Student: The target is the bacterial decarboxylase NovR: MSTPLHIPSRQGQVSDAEWQVRVDLAAAYRLVAAFGWDDLVFTHITARVPGTDDQFLINPYGLLFEEITASSLVKIDVHGNKLDDSPFPVNPAGFTIHSAIHAARHDAQCVLHTHTLNGVAVSAQKHGVLPLSQQSIFVLASLAYHDYEGVALREDEKARLVADLGDRHFLMLRNHGLLTVGPTVADAFLSMYLFEAVCAIQIRALAGGGELIPVDPAIIQTAQAQARQVTHGQGAGALTWPGLLRRLDRLNPGYRQ

The starting minibinder is: MRKLTPGEVISGFHKGKISLDELINDPDKLEAARAFKKDMHPSVYYYYSSLMTPEERKLLFGE

Structure prediction before any mutation:
Amino acid sequence: MSTPLHIPSRQGQVSDAEWQVRVDLAAAYRLVAAFGWDDLVFTHITARVPGTDDQFLINPYGLLFEEITASSLVKIDVHGNKLDDSPFPVNPAGFTIHSAIHAARHDAQCVLHTHTLNGVAVSAQKHGVLPLSQQSIFVLASLAYHDYEGVALREDEKARLVADLGDRHFLMLRNHGLLTVGPTVADAFLSMYLFEAVCAIQIRALAGGGELIPVDPAIIQTAQAQARQVTHGQGAGALTWPGLLRRLDRLNPGYRQ
Amino acid sequence: MRKLTPGEVISGFHKGKISLDELINDPDKLEAARAFKKDMHPSVYYYYSSLMTPEERKLLFGE
């Protein structure tokens, strides 16, 4: 017989700013599950604790993404050591990639990682993301690649991963999955929605083996310049997030706890 | 005269509107074609260069 899940409440025990990030992050975990981007208990979404450079929130190891609440999130340092009295363990192996990015980029408020079938499939293709859709043009404007170097991130690999990522928002981890970086939880999530859509479209476009109509290079060049100008302002995540939270409130409430 | 951008030159070459001979013998077009590798995302460069023959890639990009 399984033991009932018990999650001690943290509401009122952390700052209001931290509580809001906990609510958003818990919602992001549940939305990832709702979109089918989860991989049981694996992968992570991490967010920086407001007002700190070196404290982060991460999923409790052992909970499914649809079970996560604002209170169940674990506060950790850059090394993955717990900073609160959470009864849940943290899986340190998955945090290393997130830690390297958070440490290298102050604007990296949220790092989101998935192991989806479509994302992994495109990550195994030599060309990576192809310019086949309007959505792909927005991803290509801020896309980096990192080669697979093993199951766990090597210590010397951290510098290479950070260098590969640069100031980009989308990172394709070849043979592994997808990763997005955003200045908010909402922005990182919207970026992942776009990245996942691009991969799904590409797999479908390639499945028939027929000739493709890629986006014209002159159009790509113009769009690349326009995308950099547009995407450096207020994130589209802020516009879509309230609607996603209302959807989640209908389909899987309880993340605010 | 207005110079073609890297993307416009590669578009014209891909569509057959700019011949290889025209491209390599016009210094402005050749410069623009070579800038395509520098100016475009690597995946875009890789995709479009993969549609060229090895000789074309060698003449245009030194590959």

Where do they meet?

Tutor: The site spans NovR's loop from His127 to Pro131, helical Leu140, strand residues Leu143 and Tyr145, and a stretch from Pro214 to Gln221 that runs from loop into helix. Residues numbered above 100 are always the target's here, and the rest are the binder's. All structures and binding outcomes are computed, and none has been measured.

Student: What happens with His41 to Gly, in the loop before binder helix 4?

Tutor: Predicted binding is weaker, so the start remains the running best. His41 rests against Leu140 and Leu143 and hydrogen-bonds to the Leu143 backbone. Glycine has no side chain and keeps no steady contact, which probably costs the loop an anchor.

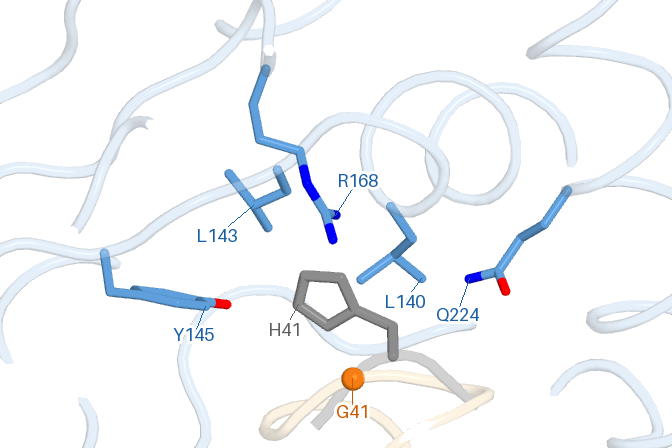
His41 to Gly near Leu140 and Leu143, with the old side chain gray, the new residue orange and target residues blue. The close-ups each come from a single predicted structure, whose polar contacts are dashed; some don't hold up in repeat predictions, and the text doesn't count them.

Student: And Tyr48 to Phe, in helix 4?

Tutor: That candidate comes out ahead in the prediction and becomes the running best. Removing the hydroxyl sacrifices a hydrogen bond to the Val215 backbone, but the ring keeps Pro214 and Pro217 and adds Ile220. This nonpolar patch seems to suit a plain aromatic ring. Elsewhere, Ser43 gains a bond to the His127 backbone, while Tyr46 loses Lys126.

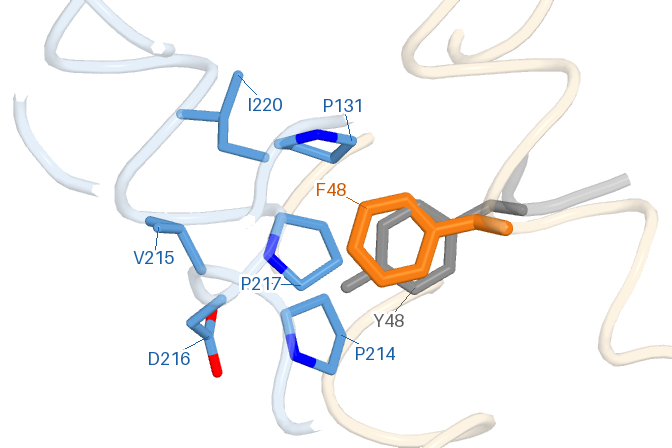
Tyr48 to Phe beside Pro214, Val215, Pro217 and Ile220.

Student: What about His41 to Phe with Phe48 to Ile?

Tutor: The modelled interaction gets weaker. Phe41 reaches Ala141 and Arg228 but cannot make the side-chain hydrogen bond to Leu143, and the smaller Ile48 loses Pro214. Either swap could be responsible, and neither is kept.

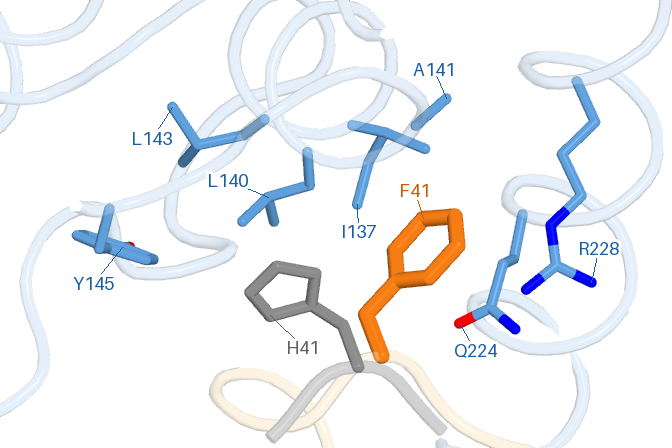
His41 to Phe among Leu140, Ala141, Leu143 and Arg228.

Student: How does Ser11 to Arg in helix 1 fare, together with Met40 to Glu in the loop?

Tutor: It underperforms badly in silico, with no reliable placement on the target. In the running best, Ser11 hydrogen-bonds to Asp216 and touches Pro217, while Met40 lies against Ile220, Gln221 and Gln224. Arginine may be too bulky, or glutamate's charge unwelcome beside Ile220.

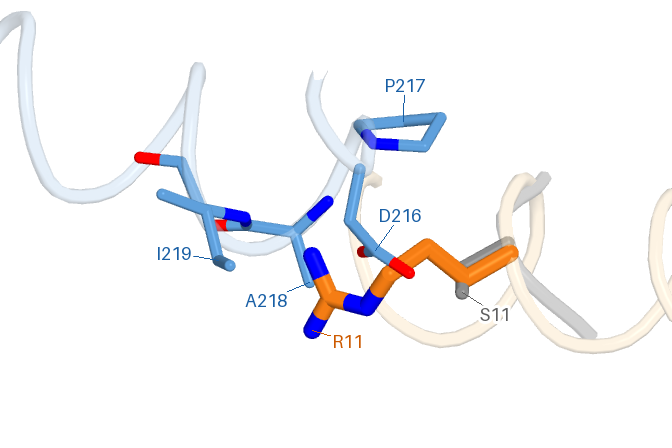
Ser11 to Arg near Asp216 and Pro217, with the variant laid onto the earlier design's pose.

Student: Suppose helix 4 takes Tyr47 to Glu and Phe48 to Trp?

Tutor: Predicted affinity is far lower, and the binding arrangement becomes uncertain. Tyr47 normally covers Leu130, Pro131 and Pro214, with Phe48 on the neighbouring patch. A carboxylate is a poor match for such nonpolar surface, and tryptophan may not fit, but their effects can't be separated.

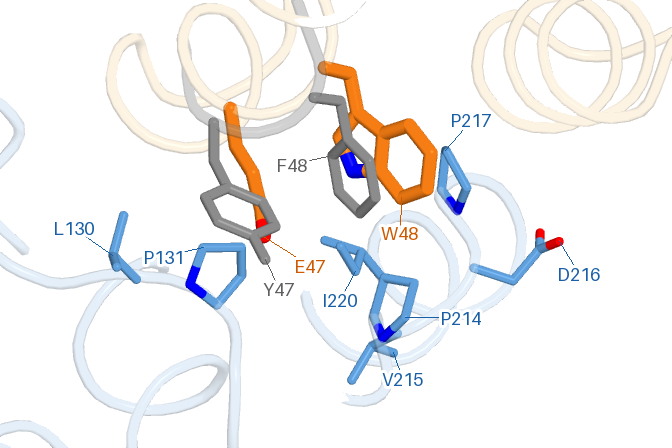
Tyr47 to Glu and Phe48 to Trp near Leu130, Pro131, Pro214 and Pro217.

Student: What comes of Met40 to Phe with Tyr46 to Ser, the latter in helix 4?

Tutor: Predicted binding is stronger, and both swaps join Phe48 in the running best. Phe40 keeps Ile220 and Gln221 and trades Gln224 for Pro217. Ser46 still touches His127, as tyrosine does, and adds a hydrogen bond to it. The gain could come from the ring's packing, the new bond or both.

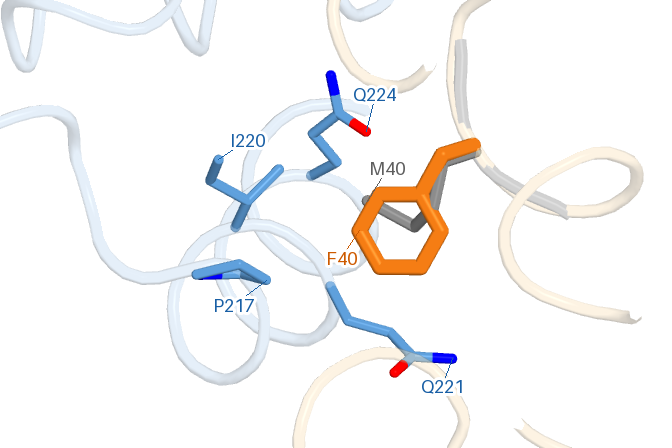
Met40 to Phe beside Pro217, Ile220 and Gln221.

Student: And Ser43 to Ala, also in helix 4?

Tutor: It comes out far behind in the prediction. Ser43 sits against Tyr145 and hydrogen-bonds to both that residue and the His127 backbone. Alanine lacks the hydroxyl and only grazes His127, Val129 and Tyr145, which suggests those bonds matter.

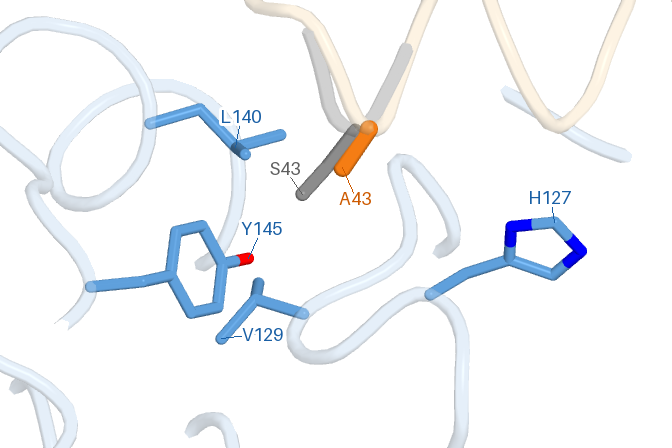
Ser43 to Ala near His127, Val129 and Tyr145.

Student: What about Lys15 to Tyr in helix 1, plus Phe36 to Leu in helix 3?

Tutor: The modelled interaction gets much weaker, and no dependable complex emerges. Lys15 forms a salt bridge with Asp216 that neutral tyrosine cannot replace. Phe36 only brushes Pro217, though it might support the binder's fold, so the lost charge is just one possible cause.

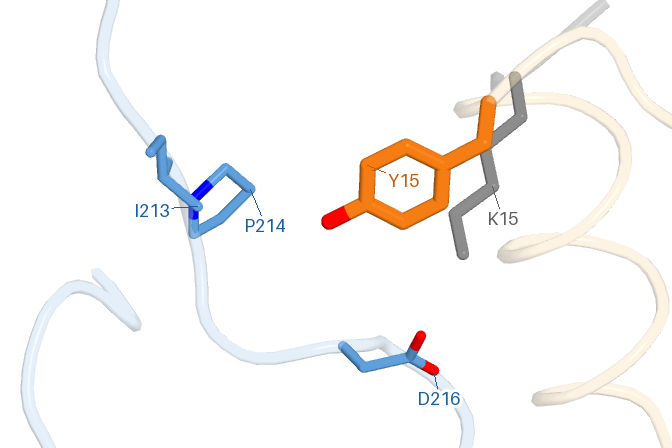
Lys15 to Tyr near Ile213, Pro214 and Asp216.

Student: How does Ser43 to Gly do?

Tutor: Predicted affinity is much lower. Both hydrogen bonds and the contact with Tyr145 disappear, leaving a faint touch on His127. Glycine's flexibility may also loosen the helix.

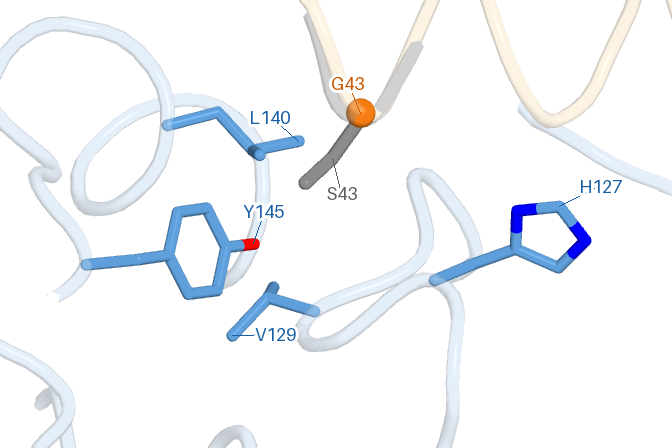
Ser43 to Gly beside His127 and Tyr145.

Student: And Phe40 to Leu with Val44 to Met, in the loop and helix 4?

Tutor: This candidate underperforms by a wide margin in silico. Leu40 loses Pro217 and only skims Ile220, Gln221 and Gln224. Met44 keeps valine's contact with Leu140 but exchanges Pro131 for Ile220 and Gln224. Thinner packing at position 40 is a plausible cause, though the longer methionine may contribute.

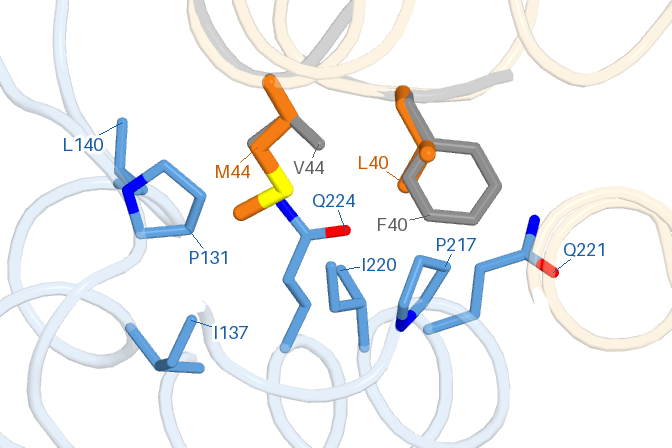
Phe40 to Leu and Val44 to Met among Pro131, Leu140, Pro217 and Ile220.

Student: What does Tyr47 to Arg do by itself?

Tutor: Predicted binding is much weaker. Arginine retains Pro131 but loses Leu130 and Pro214, and binder neighbours Ser43, Val44 and Ser46 lose packing too. A flexible, charged chain apparently cannot replace a broad ring in seating this helix.

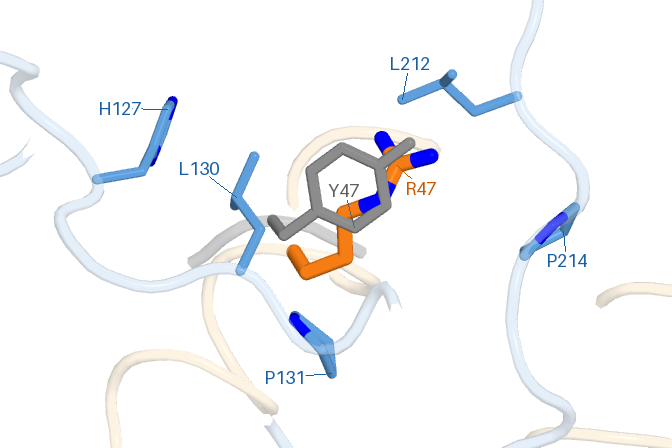
Tyr47 to Arg near Leu130, Pro131 and Pro214.

Student: In helix 1, what about Pro6 to Glu with Gly7 to Ala?

Tutor: The pair comes out far behind in the prediction. Position 6 hardly meets Gln221 either way. Gly7's backbone hydrogen-bonds to Gln221 and the Ala218 backbone, whereas Ala7 leans on Pro217 and Ala218 without those bonds. Even a methyl group may hold the helix away, although losing proline could also alter its start.

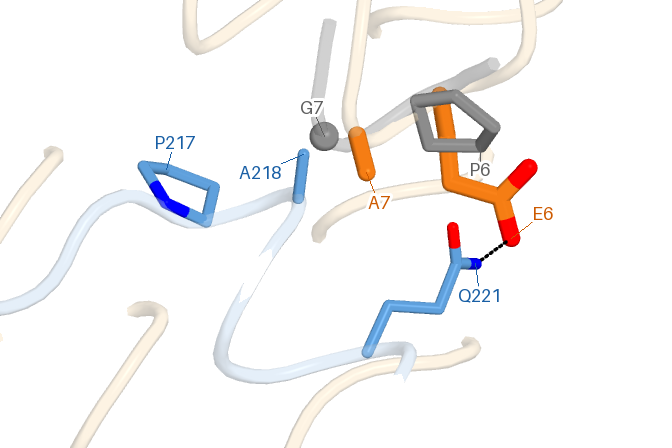
Pro6 to Glu and Gly7 to Ala beside Pro217, Ala218 and Gln221.

Student: And Pro6 to Ala with Gly7 to Tyr?

Tutor: Predicted affinity is far lower, and the binder cannot be placed with confidence. A large ring where glycine approaches so closely would fit the crowding explanation, but again proline changes too.

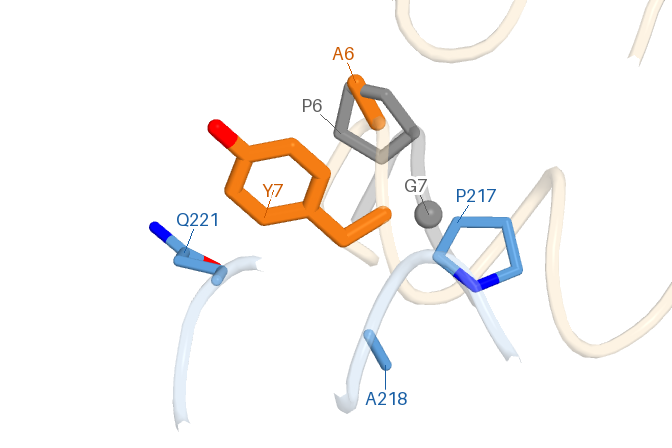
Pro6 to Ala and Gly7 to Tyr beside Pro217, Ala218 and Gln221.

Student: What happens with Ser43 to Asn?

Tutor: The modelled interaction gets much weaker. Yet asparagine keeps the bonds to His127 and Tyr145, adds one to the Val129 backbone and touches Leu140. Ser46 loses its packing against His127, but the contacts don't explain so large a drop.

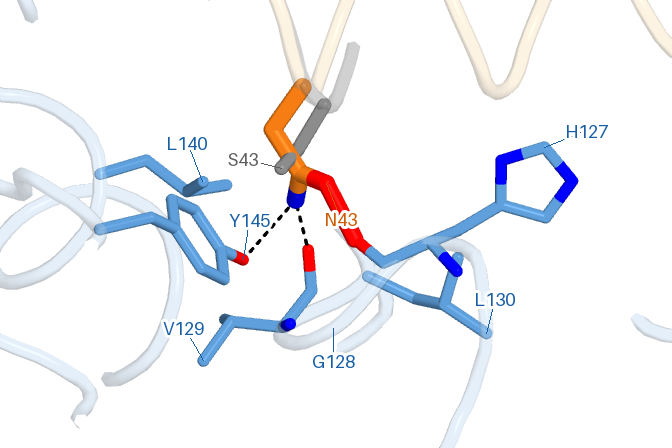
Ser43 to Asn among His127, Val129, Leu140 and Tyr145.

Student: And Ser43 to Leu?

Tutor: Predicted binding is far weaker, with no trustworthy bound arrangement. Leucine is larger than serine and its side chain cannot hydrogen-bond. Taken with alanine, glycine and asparagine, this suggests the position needs both small size and a hydroxyl.

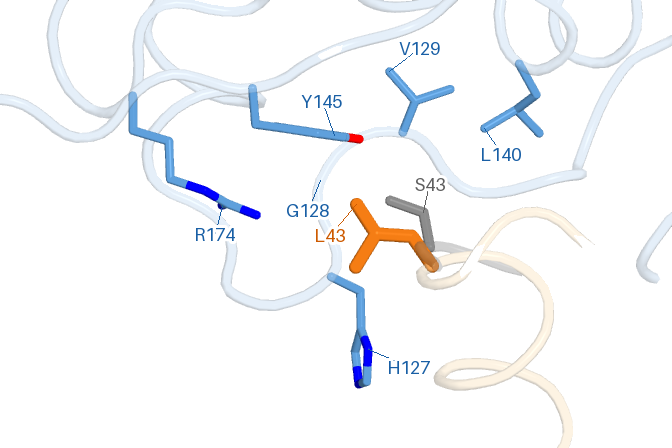
Ser43 to Leu near His127, Val129 and Tyr145.

Student: What about His14 to Leu in helix 1, with His41 to Asn?

Tutor: That candidate outperforms the running best in silico and replaces it. Position 14 has no steady target contact before or after. Asn41 gives up histidine's packing against Leu143 and Tyr145, but still touches Leu140 and hydrogen-bonds to the backbones of both Leu140 and Leu143. Its compact amide plausibly suits this exposed backbone, though an indirect contribution from Leu14 can't be excluded.

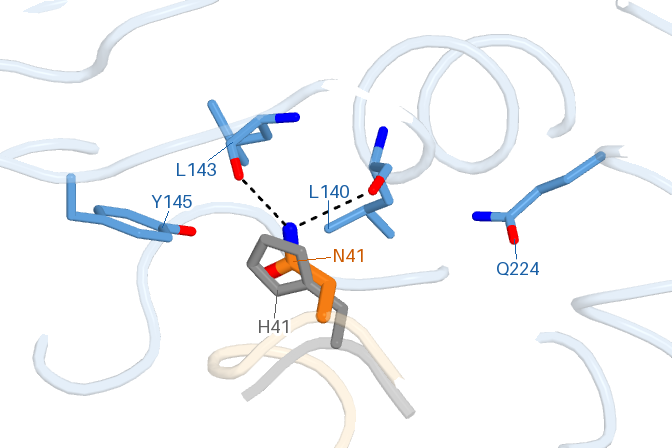
His41 to Asn beside Leu140, Leu143 and Tyr145.

Student: Which design is best overall?

Tutor: The one carrying His14 to Leu, Met40 to Phe, His41 to Asn, Tyr46 to Ser and Tyr48 to Phe. Its predicted binding is much stronger than the start's, and its interface is confidently modelled. Its sequence is: MRKLTPGEVISGFLKGKISLDELINDPDKLEAARAFKKDFNPSVYSYFSSLMTPEERKLLFGE

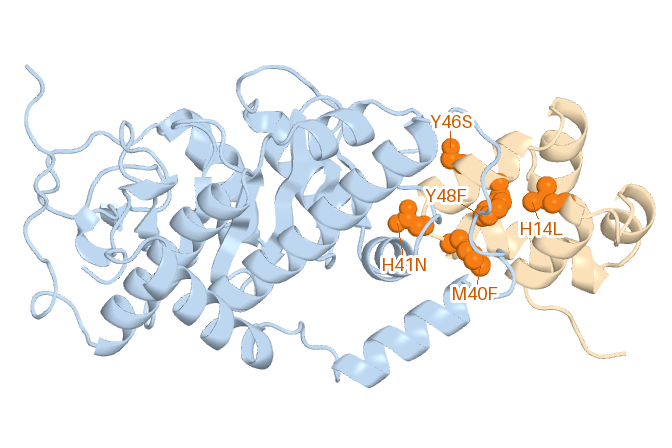
The final complex, with the target pale blue, the binder pale orange and side chains that differ from the start as orange spheres.

Student: So what does this target want from a binder?

Tutor: The predictions favor aromatic rings over its nonpolar patches: Phe40 against Ile220, Tyr47 across Leu130, Pro131 and Pro214, and Phe48 against Pro131, Pro214 and Pro217. Nearby, the smaller Val44 meets Leu140.

Around that core, they favor compact hydrogen-bonding side chains: Asn41 for the Leu140 and Leu143 backbones, Ser43 for Tyr145, Ser46 for His127 and Ser11 for Asp216, which also pairs with the positive Lys15.

Single swaps argue against replacing Ser43, stripping the side chain from position 41 or putting arginine at 47. Paired swaps warn, less certainly, against bulk at 7 and 11, negative charge at 40 and 47, losing the charge at 15, and trading the rings at 40 and 48 for branched aliphatic chains.